# Side-chain swaps in a profilin minibinder

The starting design is an 87-residue minibinder that rests its first and third helices against its target, profilin from Dothideomycetes.

Starting design: QQRRRGRLSEEELRRQRELSAQLQELFTELEEVLEKGPRQADFDELEQKLDEVEPLFDENEPGNKNLKSQIKSFRRIISVKREAISQ

Profilin: MSWQAYIDSSLVGTGYIDSAAIFSVDGKDDWAHATNFKISPEEMQVIVGSFTKSSDVLAGGFKVNAVKYMAISTPDSETNPGVLMGRSGKEGFVVAKTTQALILAHHPETVMTPQCVDVVEKLAKYLKDLGY

A model of the two together, with the target as the first chain:
């Protein structure tokens, strides 16, 4: 399955996610993304940094496509390890780290963040089992 | 037994949605407080509201793990922001 097929079928195609991307785990290489997904290198760097030091993202939040998200869960969480969750109004943003990849997903206000997280974590586990 | 382990019943899904909505409202209030210039009393009120929601959370229910995470993050954000306004 191509990386774009993961976006189209396993993320956006679920109906819980309206924009998504998969990057290399260091955030430098764009492997696939939905047409409407945009992120700057500076924004990605903040997100990548949260997986080693979550205090910065807790204090300052993070941005995607110039939209600021308050971090509502950080990757050092015992219950959702390796997952960053953010909120902007009633919309949300979820990032999961695998061995080689970052999965990035936005959910609209009609979706609750736990629903988005379940979708993202399912794909993250699948990729980890494949060595990604 | 009436249901299989690891599968959410209709009642558990409804409860999860209700708890998520209450936390979502609290995060909305926190966002508004931070935007308007917070005071310690604002944080006291928000934490009191969270204290009323937290006992409704059953961490043993399969769908509640990320809600536990969110409750902890809510308190961590307030802790960081209280310190910032104390200085």
């Amino acid at each position: 399955m191509s990386w774009q097929a993961y976006i189209d079928s396993s993320l956006v195609g679920t109906g819980y996610i309206d924009s998504a991307a998969i990057f290399s785990v260091d955030g430098k290489d764009d492997w696939a993304h939905a047409t409407n997904f945009k992120i700057s290198p500076e924004e990605m760097q903040v997100i990548v940094g949260s997986f080693t030091k979550s205090s910065d993202v807790l204090a300052g939040g993070f941005k995607v496509n110039a939209v600021k998200y308050m971090a509502i869960s950080t990757p050092d969480s015992e219950t959702n390890p390796g997952v960053l969750m953010g909120r902007s109004g009633k919309e949300g943003f979820v990032v999961a780290k695998t061995t080689q990849a970052l999965i990035l997903a936005h959910h609209p206000e009609t979706v609750m963040t736990p629903q988005c997280v379940d979708v993202v974590e399912k794909l993250a586990k699948y990729l980890k089992d494949l060595g990604y | 037994q009436q249901r299989r382990r690891g599968r959410l019943s209709e009642e558990e899904l409804r409860r999860q949605r209700e708890l998520s909505a209450q936390l979502q409202e609290l995060f909305t209030e926190l966002e508004e407080v931070l935007e308007k210039g917070p005071r310690q009393a604002d944080f006291d009120e928000l934490e009191q509201k969270l204290d009323e929601v937290e006992p409704l959370f059953d961490e043993n229910e399969p769908g509640n793990k990320n809600l536990k995470s969110q409750i902890k993050s809510f308190r961590r954000i307030i802790s960081v922001k209280r310190e910032a306004i104390s200085q």

On binder helix 1, F27, L30 and E31 gather around profilin's M70, while Q24 and T28 hydrogen-bond to profilin's R87. Helix 3 runs from a salt bridge with profilin's E121, across the strand carrying its I72, to the helix carrying its L58 and A59.

All structures and effects here are computed, with outcomes drawn from a score of the modelled interface and none confirmed by experiment. Each variant is made from the best design so far, called the parent sequence, and compared with it.

## K81R

What happens when arginine replaces lysine late in helix 3? Predicted affinity stays about the same. Both residues hydrogen-bond to the backbone of profilin's A59, and arginine also packs against it. Elsewhere, binder S73 loses its bond to the backbone of target S73. The swap is not kept.

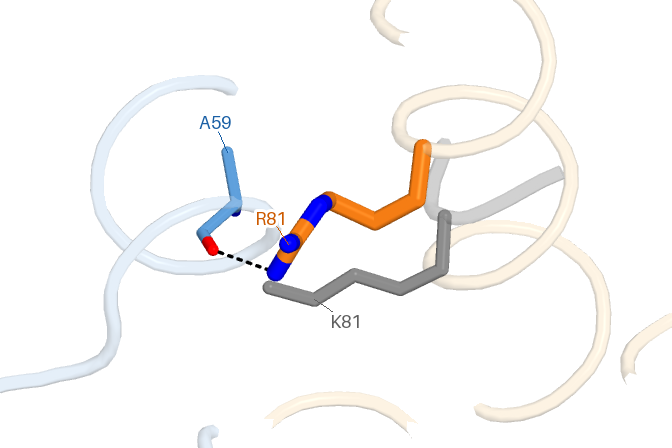
K81R beside profilin's A59, with the old side chain in gray, the new one in orange and the target in blue. Each close-up shows one of several predicted models, with close polar atoms joined by dashes; a bond that most other predictions lack is treated as absent in the text.

## L30E

How does glutamate fare in place of this helix 1 leucine? The predicted effect is negative. Leucine lies against profilin's M70, whereas the variant cannot be placed with confidence. A carboxylate is costly to remove from water and probably suits the nonpolar methionine poorly, so leucine stays.

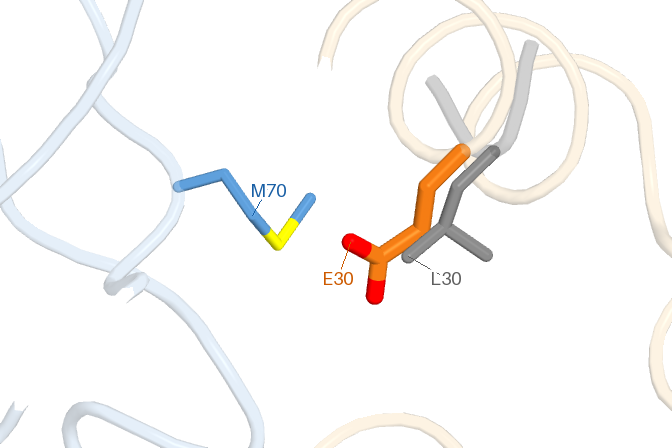
L30E beside profilin's M70.

## L67I

Does it matter which isomer fills this helix 3 position? By the score, the two are about level. Leucine only grazes profilin's P114, and isoleucine makes no lasting target contact, so little seems to be at stake. The parent sequence stands.

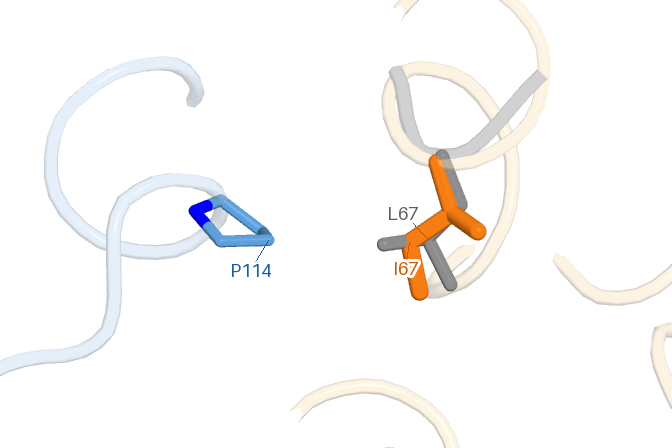
L67I with profilin's P114.

## S69Q

What follows from lengthening this polar side chain on helix 3? The predicted effect is neutral. Serine hydrogen-bonds to profilin's S73 and S77, but the variant's pose is too uncertain to show whether glutamine replaces those bonds. The swap is dropped.

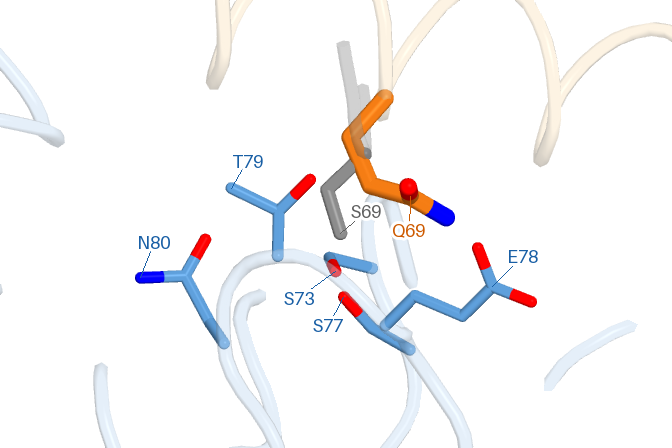
S69Q with profilin's S73, S77, E78, T79 and N80.

## T28S

What does removing a methyl group do at this helix 1 site? Predicted affinity is essentially unchanged. Threonine and serine both carry a hydroxyl and both hydrogen-bond to profilin's R87, which suggests that the methyl contributes little. Serine is not adopted.

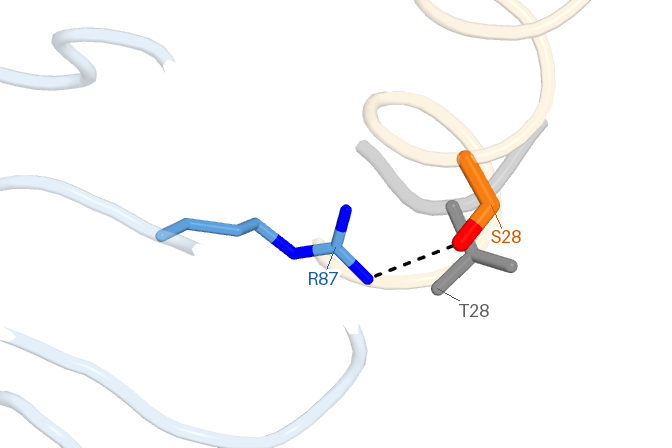
T28S beside profilin's R87.

## K65L

How does leucine compare with lysine at this point on helix 3? The variant roughly ties with the parent sequence. Lysine's salt bridge to profilin's E121 disappears, while leucine keeps the packing on profilin's T79 and adds a backbone hydrogen bond to it. Binder S73 also loses its bond to the backbone of target S73. The gains and losses may offset each other, and lysine is retained.

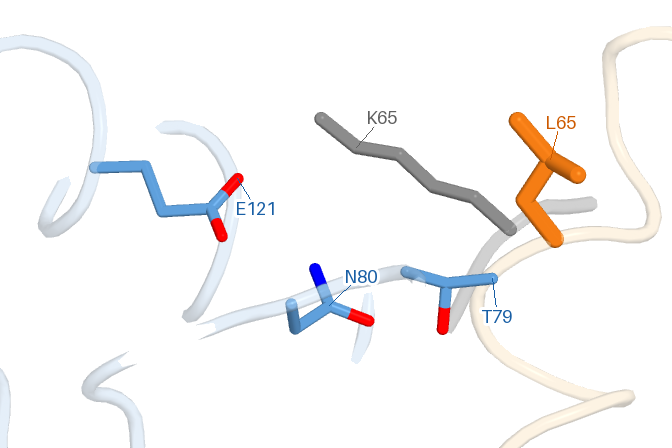
K65L with profilin's T79, N80 and E121.

## Q24K

What comes of putting a positive charge here on helix 1? The score hardly moves. Lysine preserves the backbone hydrogen bond to profilin's R87 and adds packing on that residue and on target K90. Meanwhile, binder S73 loses its bond to the backbone of target S73, and binder R76 its bond to target S54. The extra packing brings no net predicted gain, so glutamine remains.

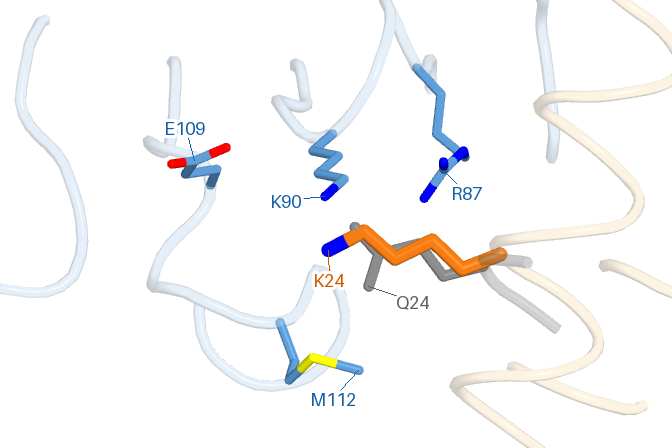
Q24K with profilin's R87, K90, E109 and M112.

## F27Y

How does the design respond to a hydroxyl on this helix 1 ring? Predicted affinity holds about steady. Like phenylalanine, tyrosine sits against profilin's M70, I72 and R87. Hydrogen bonds from binder Q24 and T28 to target R87 are lost, as is one from binder S69 to target S73, which suggests that the preserved ring packing matters more than they do. Phenylalanine stays.

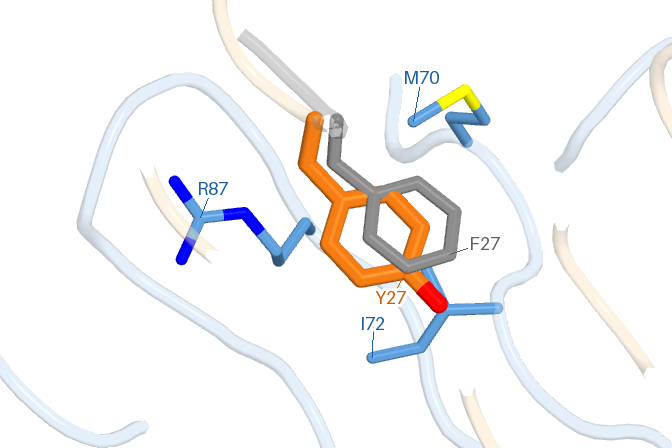
F27Y with profilin's M70, I72 and R87.

## S20G

What if this helix 1 serine loses its side chain? The predicted effect is neutral. Serine touches profilin's M112, and the glycine variant has no reliable pose, so the contacts cannot explain the tie. The parent sequence is unchanged.

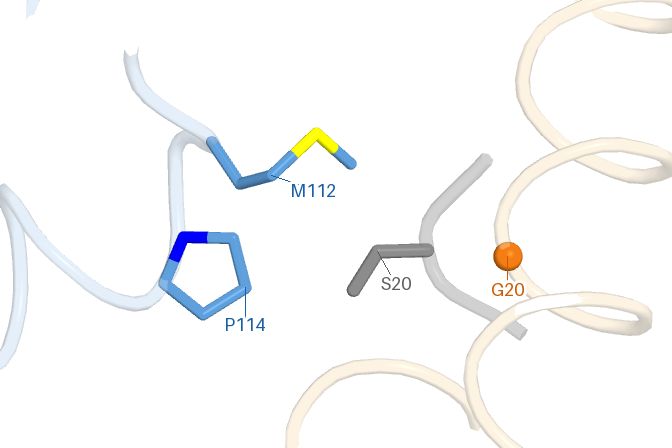
S20G with profilin's M112 and P114.

## F27K

What happens when lysine takes the place of the same helix 1 phenylalanine? Predicted affinity decreases. The ring covers profilin's M70, I72 and R87, while the lysine variant finds no dependable placement. Since tyrosine is tolerated, the likely trouble is the loss of a broad aromatic face, perhaps compounded by a positive charge near the target's arginine. The swap is discarded.

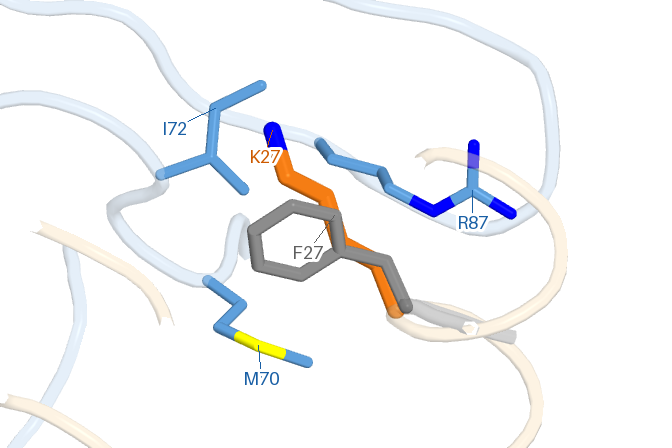
F27K, with the variant laid onto the earlier design's pose, beside profilin's M70, I72 and R87.

## I77W

How does tryptophan fare at this helix 3 position? The variant is inferior by the score. Isoleucine nestles against profilin's L58 and M70, and with tryptophan the binding pose becomes uncertain. Both side chains are hydrophobic, so size or shape is the more plausible cause. Isoleucine is kept.

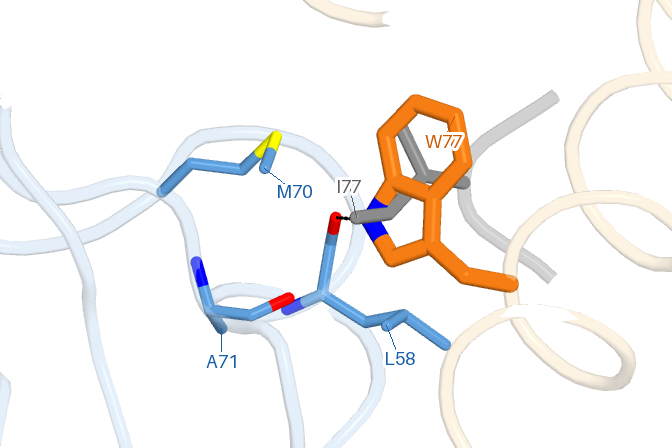
I77W with profilin's L58, M70 and A71.

## K72E

What does reversing this charge on helix 3 do? Predicted affinity increases. Neither lysine nor glutamate holds a steady contact with the target, although binder S69 gains a hydrogen bond to target N80 and binder S73 loses its bond to the backbone of target S73. These shifts do not clearly explain the result. The variant becomes the parent sequence.

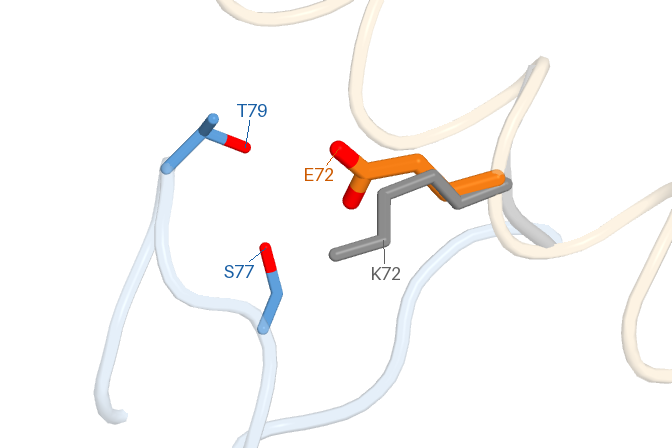
K72E with profilin's S77 and T79.

## T28D

How does aspartate compare with threonine on helix 1? The predicted effect is positive. In the current parent sequence, threonine has no stable target contact, whereas aspartate forms a salt bridge with profilin's R87. Because serine makes little difference here, the negative charge is the likely source of the gain. T28D is carried forward alongside K72E.

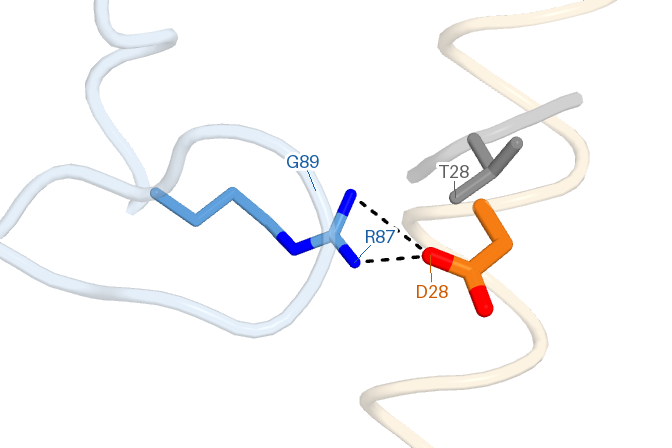
T28D with profilin's R87 and G89.

## S69A

What results from removing this hydroxyl on helix 3? By the score, the variant is superior. Serine's hydrogen bonds to profilin's S73 and N80 give way to alanine packing on profilin's T79. Binder E72 now bonds to target S77, and binder N66 trades a bond to target N80 for packing on target M85.

With glutamine neutral and alanine favored, serine's bonds appear dispensable, and a small nonpolar group may let its neighbors settle better. The swap joins the parent sequence.

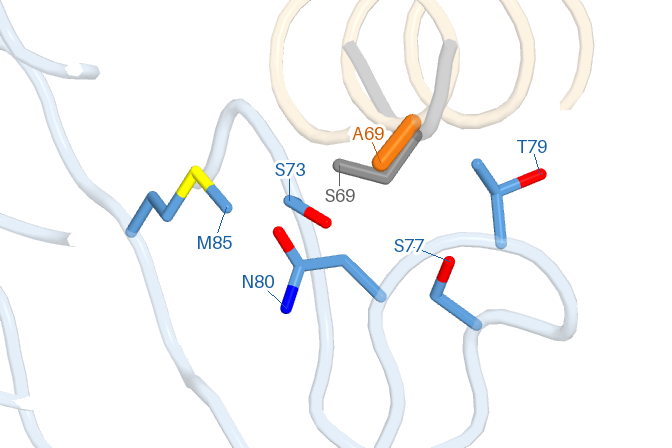
S69A with profilin's S73, S77, T79, N80 and M85.

## S20N

What does an amide do in place of this helix 1 serine? It increases predicted affinity. Both residues lean on profilin's M112. Farther along the helix, binder L30 recovers the contact with target M70 seen in the starting design, and binder Q24 loses one with target K90. Glycine's neutral result suggests that serine adds little, while the larger asparagine may subtly reseat the helix. S20N is carried forward.

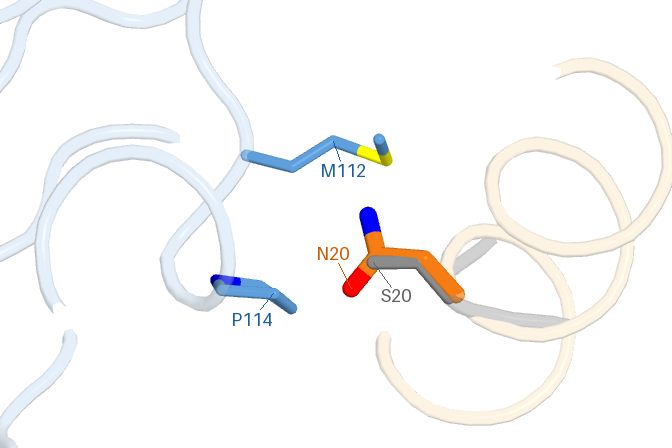
S20N with profilin's M112 and P114.

## R5I/N66A

What happens when a loop arginine becomes isoleucine and a helix 3 asparagine becomes alanine? Together they have a positive predicted effect. Binder position 5 has no persistent target contact before or after. At position 66, alanine keeps the packing on profilin's M85 and P114 and adds its V117, while binder Q70 also reaches target M85.

A smaller side chain may fit this nonpolar patch more closely, but neither swap is tested alone, so neither can take the credit. Both enter the parent sequence.

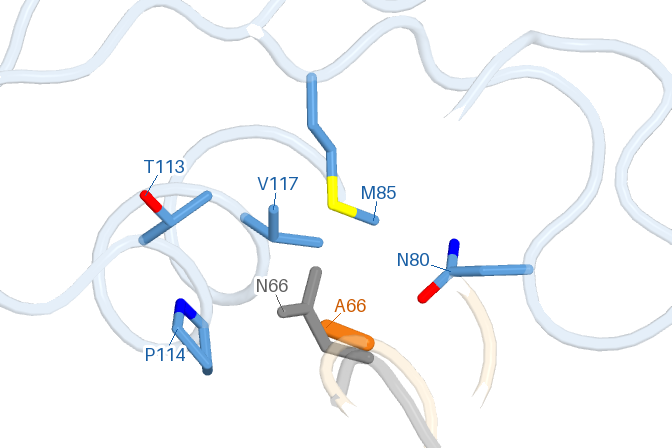
N66A with profilin's N80, M85, T113, P114 and V117.

## R76K

Does the choice of basic residue matter at this helix 3 site? Predicted affinity is about the same with either. Lysine keeps the packing on profilin's L58 and the salt bridge with its D76, but lacks arginine's hydrogen bonds to target S54 and T74. Binder I5 also picks up a contact with target Y16. Charge and a long aliphatic stem may be enough here, though arginine is retained.

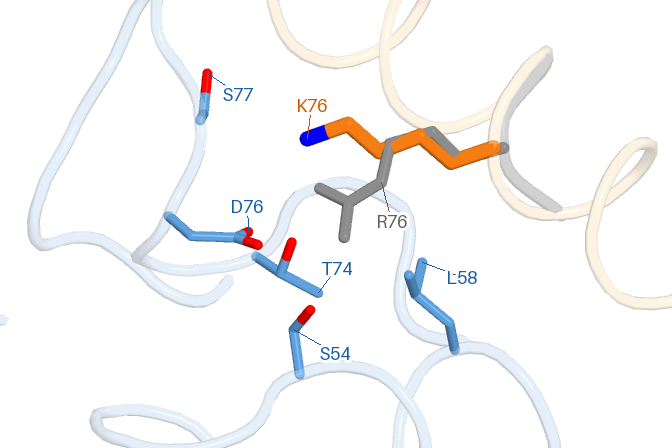
R76K with profilin's S54, L58, T74, D76 and S77.

## L30V

How does valine fare in place of leucine on helix 1? Predicted affinity decreases sharply. Leucine rests on profilin's M70, while the variant yields no trustworthy pose. Valine is shorter and less favorable in helices, so it may miss the methionine or unsettle helix 1. Taken with L30E, this suggests that leucine's shape matters as well as its nonpolar character. The parent sequence stands.

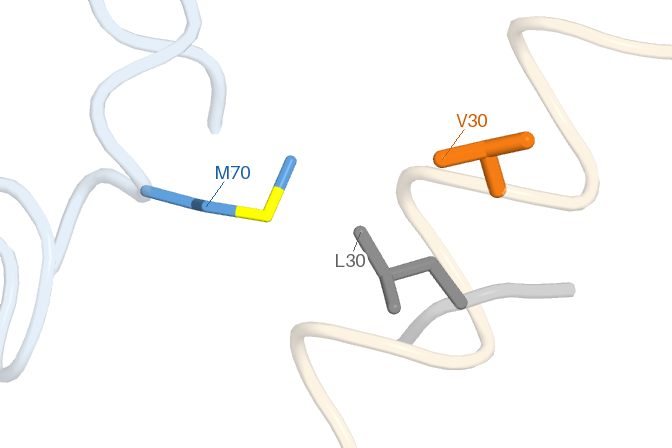
L30V beside profilin's M70.

## The resulting design

The best design overall carries R5I/S20N/T28D/N66A/S69A/K72E. It is far superior to the starting design by the score, and its interface is predicted with confidence.

Final sequence: QQRRIGRLSEEELRRQRELNAQLQELFDELEEVLEKGPRQADFDELEQKLDEVEPLFDENEPGNKALKAQIESFRRIISVKREAISQ

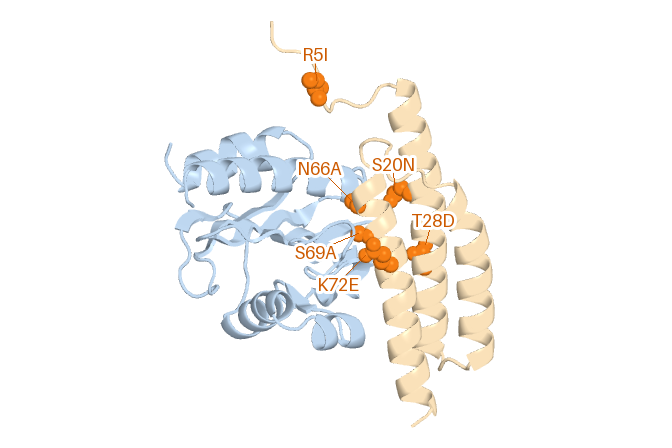
The whole final complex, with profilin in pale blue, the binder in pale orange and the side chains that differ from the start as orange spheres.

## What profilin wants from a binder

The predictions favor well-fitted hydrophobic side chains around profilin's M70, flanked by its L58 and I72. On the binder, that means an aromatic ring at 27, leucine at 30 and isoleucine at 77.

Around this core, they favor aspartate at binder position 28 to pair with target R87, and asparagine at 20 against target M112. Glutamate is preferred to lysine at 72, where the final model bonds it to target S77 and T79. Alanine suits 69, and alanine at 66 sits against target M85, P114 and V117, though its benefit is seen only together with R5I. Either arginine or lysine serves at binder position 76, opposite target D76.

The changes to avoid, by these predictions, all lie in the binder's hydrophobic contact patch: lysine at 27, glutamate or the shorter valine at 30, and the bulk of tryptophan at 77.